# A minibinder at the tyrosine loop of a Vibrio metallo-endopeptidase

A tyrosine on a short loop marked the binding site on this target, an ImmA/IrrE family metallo-endopeptidase from Vibrio. Its ring offered a broad surface for packing, flanked by two helical stretches of the target. A 94-residue minibinder was modelled against this site and altered by one substitution at a time, each made in the best design so far, called the parent. All structures and binding effects described here came from calculation, not experiment.

Target sequence: MNASQVLAAYWDYKLPVNVEDIAYKMGIKINKTRDDNHGSAYIDENGNKAINIDDSMPYSRQRYAIAHEIGHHVLGHVIDNGEKFYYYGHIESCENDAHLFARQLTMAKPVIDHILGAADISSVEQMSSIFGIEASKMRVRLKELKLV

Starting binder sequence: DIVDEFEDESGDEDETQKELAELIEKEADKAFKIIDKLLKKNKDDGGDEEEIEELEEKRKQLYFAYFFFESLPTENVTVETLKNILKALIDIVR

Predicted complex (target, then binder):
């Protein structure tokens, strides 16, 4: 499964993307913590897919982080031992793929293309606000799509 | 329910995909026409500003769903994916 298939199955076609609703529909539990950790993806002691997210961050960062951890579950990076799974020699590839998944899930190309067709929306800051994603991540996505 | 009719035709993937894609085109066109008529009526009759905003939001949802369908890579086109998009298009105008 990839980001496009997840969106087709579970997205309500509203912005910002409700990543918590998507996780819920996928049977993935989200635990909000106060730890300094970024997010983590694991299989809990009951065999359920789960995500830990630091909720002290602004929600724009939580949205992206939740999407990133959903990516680890969807891409098969998590195994039954209840820990985030990285194959030896694949760790950077797994993180890069999860980041790409997060950008694709939260900032889908067709949605960006439609919004850029509107005459009043052209800045990274406006786009960042519409998508509910911090400007740095929005800028990465726009460069990736060769739109800036 | 038109989506439910396609749930019983799981045996021929390629023909079902083509029929679903054509149906998505038709249902999207109908959905946009419904929303545009409701928007025009509400604006002409001095309708509730909150209702107009709700209809404008539904129109944006229709655009996102349709453009998403149009941009699906061939490898991501499945019967289940197309059924989900069709259901979304119908539900948005409900």
């Amino acid at each position: 499964m990839n980001a496009s298939q997840v969106l087709a199955a579970y997205w309500d076609y509203k912005l910002p993307v409700n990543v918590e609703d998507i996780a819920y529909k996928m049977g993935i539990k989200i635990n909000k913590t106060r730890d300094d950790n970024h997010g983590s993806a694991y299989i809990d002691e009951n065999g359920n897919k789960a995500i830990n997210i630091d909720d002290s961050m602004p929600y724009s960062r939580q949205r992206y982080a939740i999407a990133h951890e959903i990516g680890h579950h969807v891409l098969g990076h998590v195994i039954d031992n209840g820990e985030k799974f990285y194959y030896y020699g694949h760790i950077e590839s797994c993180e890069n793929d999860a980041h790409l998944f997060a950008r694709q899930l939260t900032m889908a190309k067709p949605v960006i293309d439609h919004i850029l067709g509107a005459a009043d929306i052209s800045s990274v800051e406006q786009m960042s606000s519409i998508f509910g994603i911090e400007a740095s991540k929005m800028r990465v996505r726009l460069k990736e799509l060769k739109l800036v | 329910d038109i989506v439910d009719e396609f749930e019983d035709e799981s045996g021929d993937e390629d023909e079902t995909q083509k029929e679903l894609a054509e149906l998505i085109e038709k249902e999207a066109d109908k959905a946009f026409k419904i929303i545009d008529k409701l928007l025009k009526k509400n604006k002409d009759d001095g309708g509730d500003e909150e209702e107009i905003e709700e209809l404008e939001e539904k129109r944006k949802q229709l655009y996102f769903a349709y453009f998403f369908f149009e941009s699906l890579p061939t490898e991501n086109v499945t019967v289940e994916t197309l059924k989900n998009i069709l259901k979304a298009l119908i539900d948005i105008v409900r």

The tyrosine was target Tyr13, in the loop running from Trp11 to Leu15. On one side lay the target helix bearing Ser4, Gln5, Leu7, Ala8 and Ala9, and on the other the helix bearing Pro110, Val111, His114 and Ile115. The binder met this surface with its helices 3 and 4.

## The edges of the site and the scaffold

The first design carried Thr81→Ser in binder helix 4, where the threonine had packed against target Ala8. The prediction placed it below the parent. Serine still touched Ala8, and binder Asn84 gained a hydrogen bond to the backbone of target Ala9. Serine lacks the methyl group of threonine, so a poorer fit against the alanine may have outweighed the new bond. The parent was kept.

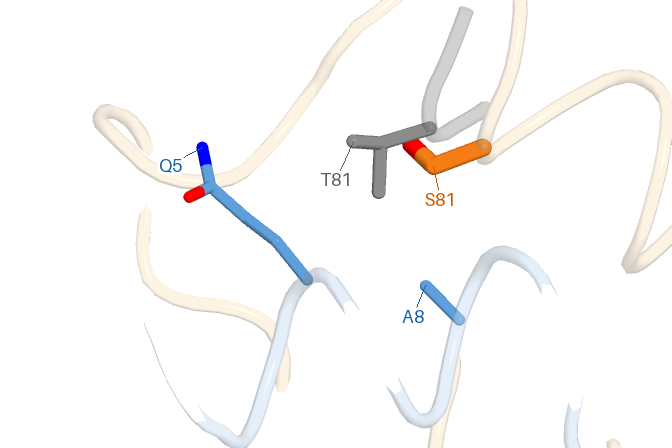
Thr81→Ser beside target Gln5 and Ala8, with the old side chain gray, the new one orange and the target's residues blue. These views use one predicted model apiece and draw its polar contacts as dashes; some don't hold up in repeat predictions, and the text doesn't count them.

Ser71→Pro altered a residue of binder helix 3 that rested on target Pro110. The modelled grip on the target loosened greatly. The new proline only grazed Pro110, and binder Asn76 lost its hydrogen bond to target Asn2. Proline has no backbone amide hydrogen to donate within a helix, and its ring probably disturbed the local backbone and the loop that followed.

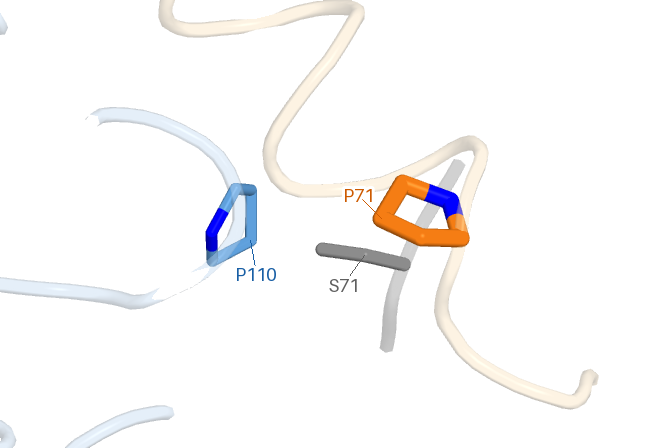
Ser71→Pro next to target Pro110.

Leu38→Arg lay in binder helix 2, where the leucine had made no lasting contact with the target. Compared with the parent, it produced about the same predicted binding. Arginine made no lasting contact either, which probably explained why so large a change in chemistry mattered so little. It was not carried forward.

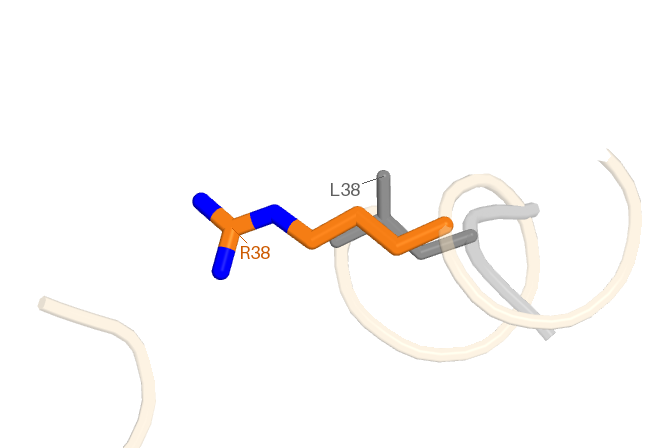
Leu38→Arg, with no target residue near enough to be drawn.

## The face of helix 3

Phe68→His replaced a binder ring that had packed against target Ser4, Leu7, Ala8 and Tyr13. The calculation ranked this design far below the parent. No reliable pose emerged, so the histidine's contacts could not be read. Histidine keeps a flat ring but adds nitrogens that need hydrogen-bond partners, and this largely nonpolar patch was probably a poor place to bury them.

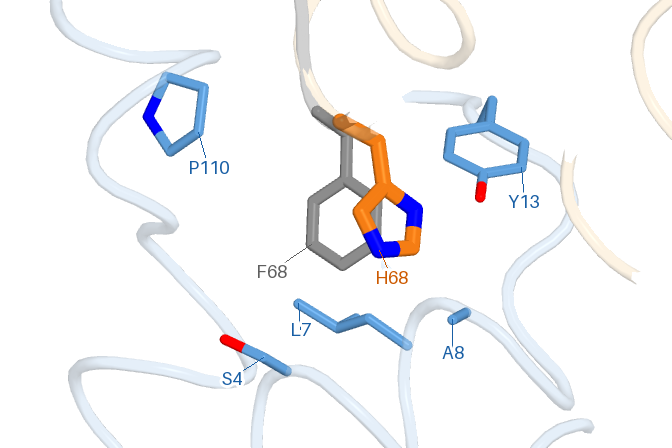
Phe68→His, laid onto the parent's pose, with target Ser4, Leu7, Ala8, Tyr13 and Pro110.

Ala65→Val enlarged a small binder side chain that lay against target Tyr13. The predicted grip neither tightened nor loosened appreciably. Valine packed on the same tyrosine, suggesting that there was room for a slightly larger nonpolar group but little to gain from it. The parent kept its alanine.

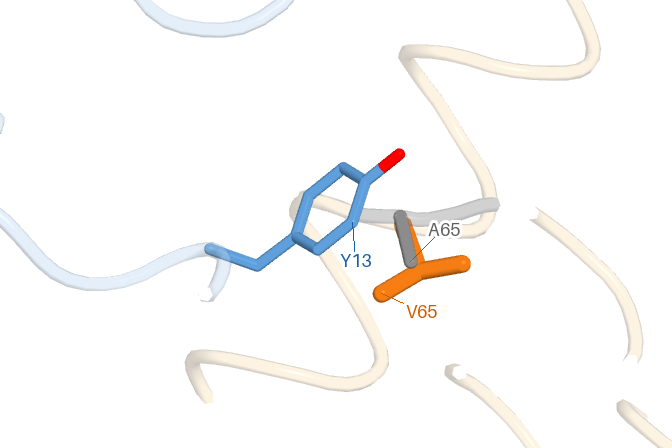
Ala65→Val against target Tyr13.

Phe64→Ser changed the binder residue that spanned target Trp11, Tyr13, Leu15, Val111 and His114. It produced far looser predicted binding than the parent, and the complex could not be modelled with confidence. The phenylalanine had bridged the target's loop and the adjacent helix. A short, polar serine presumably left that hydrophobic space unfilled.

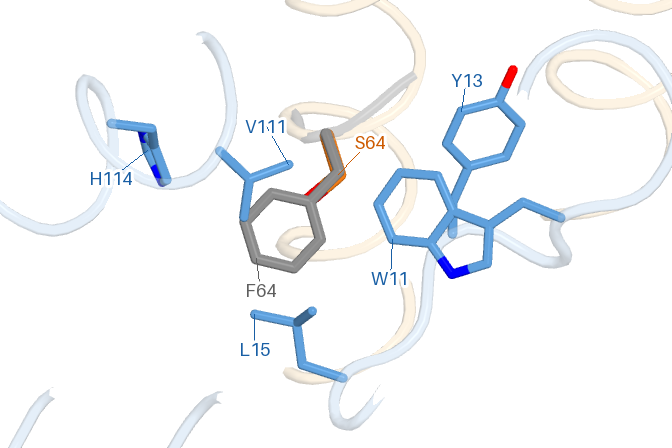
Ser at position 64 (Phe64→Ser), superimposed on the parent's pose, with target Trp11, Tyr13, Leu15, Val111 and His114.

Ser71→Ile returned to the binder serine that sat against target Pro110. The prediction put this design far below the parent, with no dependable pose. Isoleucine is bulky and branches close to the backbone, so it may have crowded the target. Taken with the proline result, this suggested a close approach that suited a small residue and an undisturbed backbone.

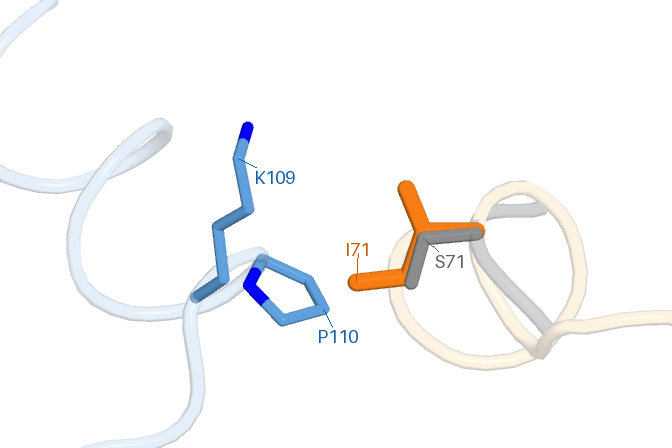
Ser71→Ile, laid onto the parent's pose, near target Lys109 and Pro110.

Phe68→Leu put an aliphatic side chain in place of the binder ring that contacted target Ser4, Leu7, Ala8 and Tyr13. The computed grip tightened greatly. Leucine reached the same target residues, and binder Ile85 now packed on target Ala8, although the bond from binder Asn76 to target Asn2 was lost. The smaller side chain may have let helix 4 settle more snugly while remaining nonpolar, as histidine had not. This design became the parent.

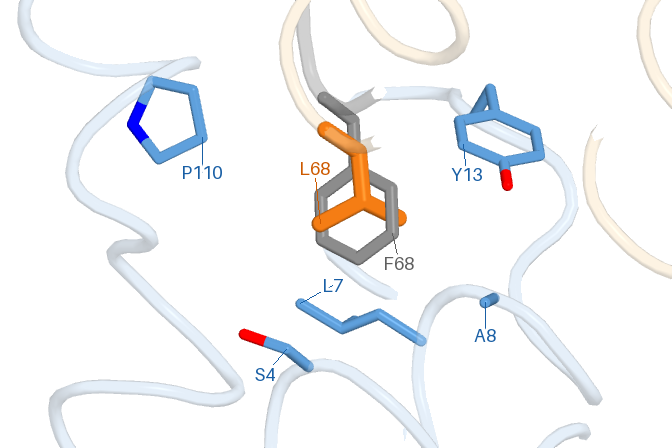
Phe68→Leu among target Ser4, Leu7, Ala8, Tyr13 and Pro110.

## The face of helix 4

Ala88→Phe was made in the new Leu68 parent, at a binder alanine that touched target Tyr13. Against that parent, it produced looser predicted binding. Phenylalanine also packed on Tyr13 but found no additional partner. Aromatic rings often pair well, yet here the larger group may have been hard to accommodate beside a tyrosine already surrounded by binder side chains. Alanine was retained.

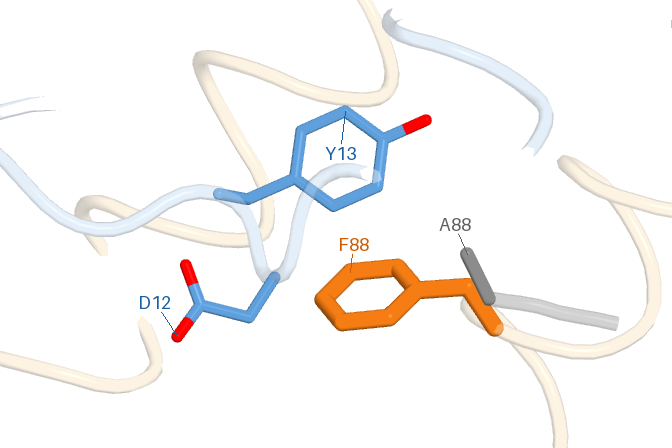
Ala88→Phe beside target Asp12 and Tyr13.

Thr81→His replaced a threonine that, in this parent, only brushed target Gln5 and Ala8. The calculation placed the design far below the parent. Histidine packed against both residues, and binder Leu72 gained contact with target Ser4, so the contacts alone did not explain the loss. Since serine had also done worse in the earlier parent, threonine's intermediate size may have suited this edge best.

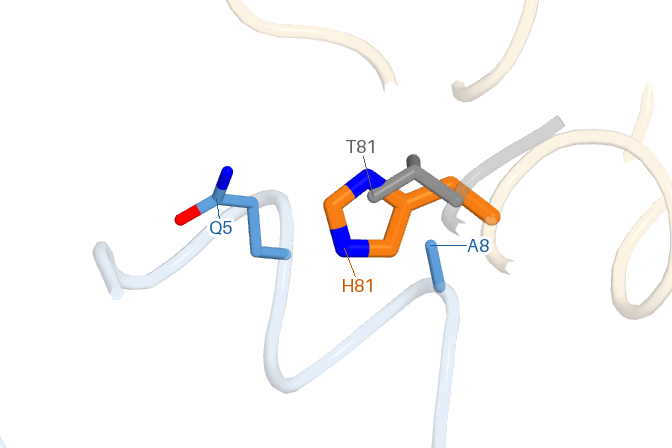
Thr81→His beside target Gln5 and Ala8.

## Along the target's loop and the His114 helix

Phe64→Leu altered the binder ring lying among target Trp11, Tyr13, Leu15, Val111 and His114. The modelled grip loosened sharply. Leucine kept all of these partners, but binder Leu68 lost its contact with target Ser4. Touching the same residues evidently did not mean filling the same space. Together with the serine result, this suggested that position 64 needed the volume and flat face of a ring, although the same exchange had helped one helical turn away at position 68.

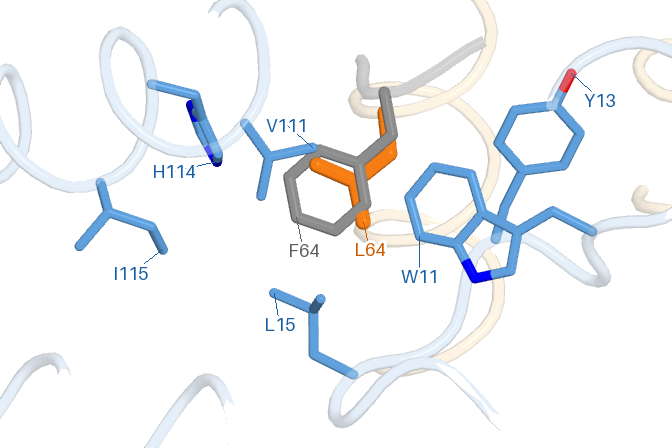
Phe64→Leu among target Trp11, Tyr13, Leu15, Val111, His114 and Ile115.

Gln61→Gly removed a side chain from binder helix 3, at a position that had hydrogen-bonded to the backbone of target Asp12 and packed on Tyr13 and Lys14. It produced looser predicted binding than the parent. Glycine kept only a faint contact with Tyr13. The lost bond and packing were the likely cause, perhaps compounded by glycine's low tendency to form helices.

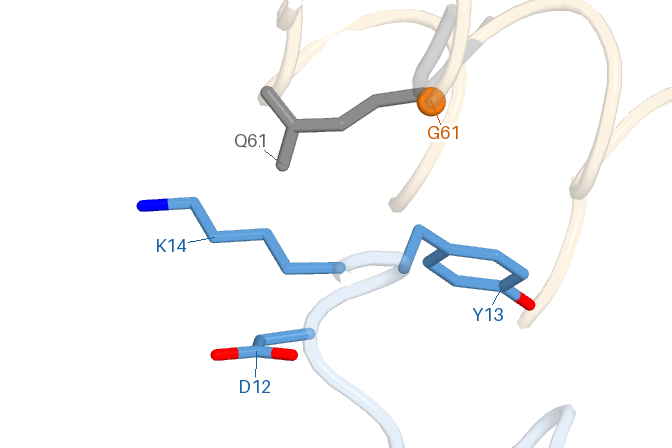
Gln61→Gly beside target Asp12, Tyr13 and Lys14.

Ala65→Asn placed an amide where the binder's methyl group had met target Tyr13. The prediction ranked this design far below the parent and yielded no trustworthy pose. Valine, of broadly similar size, had been tolerated in the earlier parent, so polarity was a likelier cause than bulk. An amide pressed against the ring would have given up water without an obvious replacement partner.

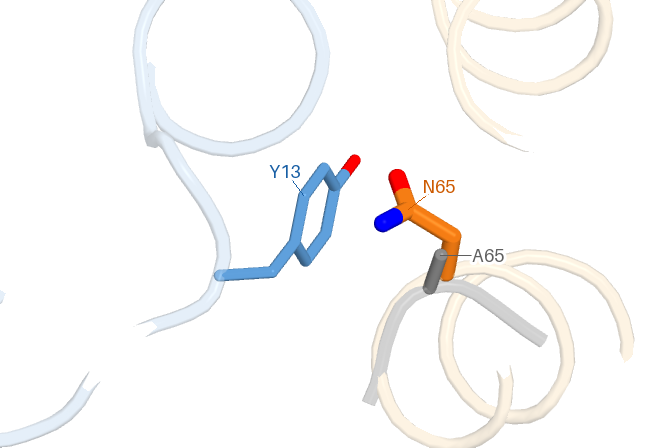
Ala65→Asn, superimposed on the parent's pose, against target Tyr13.

Gln61→Lys exchanged the binder glutamine, with its bond to the target Asp12 backbone and its packing on Tyr13 and Lys14, for a positively charged residue. The predicted grip loosened greatly, and the binder's placement became uncertain. Lysine might have seemed a match for the aspartate, but the original bond had been to the backbone, and target Lys14 lay alongside. Both substitutions here removed the amide, and charge repulsion may have made lysine the more costly.

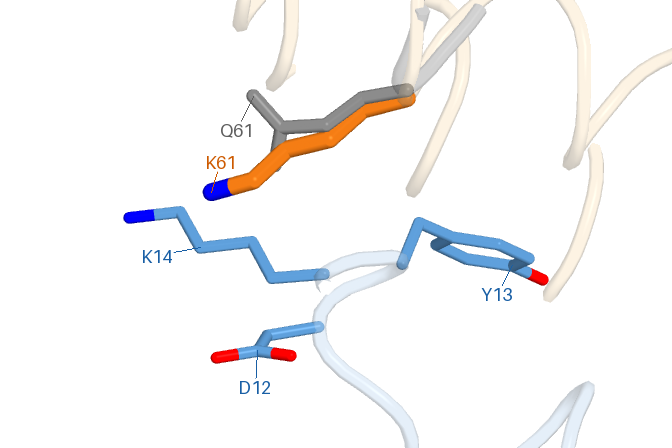
Gln61→Lys, laid onto the parent's pose, with target Asp12, Tyr13 and Lys14.

Phe67→Ala shortened a residue of binder helix 3 whose ring, in this parent, made only glancing contact with target Pro110 and His114. Compared with the parent, it produced tighter predicted binding. Alanine packed against Pro110. The ring had apparently contributed little, and its removal may have let the helix seat more closely against the proline. The substitution was kept.

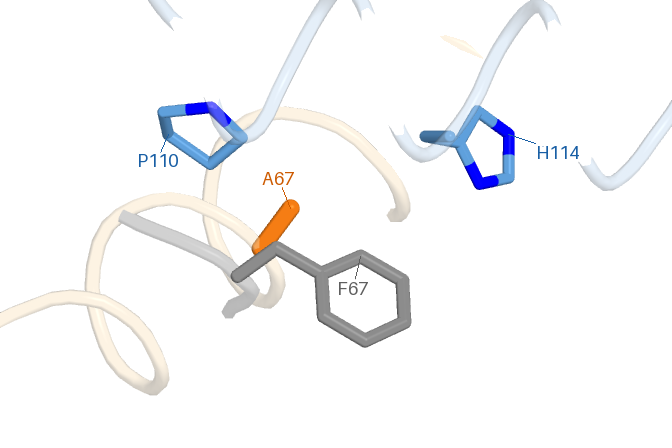
Phe67→Ala near target Pro110 and His114.

## The complex as a whole

The best design overall carried Phe67→Ala/Phe68→Leu. It was predicted to bind far better than the starting design, and its interface was modelled with confidence.

Final binder sequence: DIVDEFEDESGDEDETQKELAELIEKEADKAFKIIDKLLKKNKDDGGDEEEIEELEEKRKQLYFAYALFESLPTENVTVETLKNILKALIDIVR

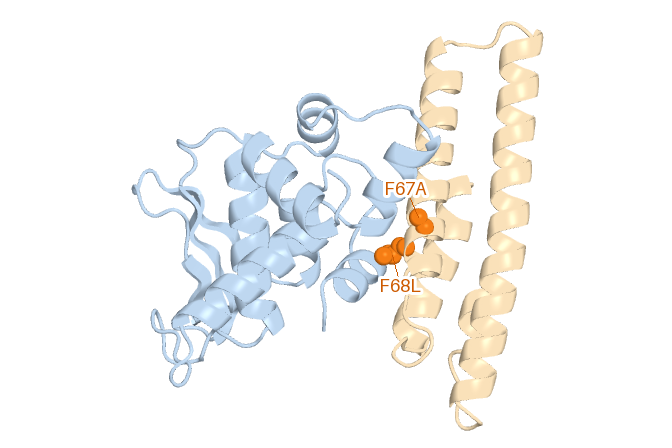
The whole final complex, with the target pale blue, the binder pale orange and the side chains that differ from the start as orange spheres.

The predictions favored an interface carried by binder positions 61, 64 and 68, gathered around target Tyr13. Position 64 called for a large aromatic side chain, with phenylalanine reaching from the Trp11–Leu15 loop to target Val111, His114 and, in the final model, Ile115. Position 68 did best with a medium-sized aliphatic residue, leucine, against target Ser4, Leu7, Ala8 and Tyr13. Position 61 favored glutamine, whose neutral amide could bond to the target Asp12 backbone.

Around these anchors, the predictions favored small side chains: alanine or valine at binder position 65 and alanine at 88 against target Tyr13, alanine at 67 and serine at 71 against target Pro110, and threonine at 81 near target Ala8. They disfavored shrinking Phe64, burying polar groups at 65 or 68, putting glycine or lysine at 61, introducing proline at 71, and adding bulk at 71, 81 or 88.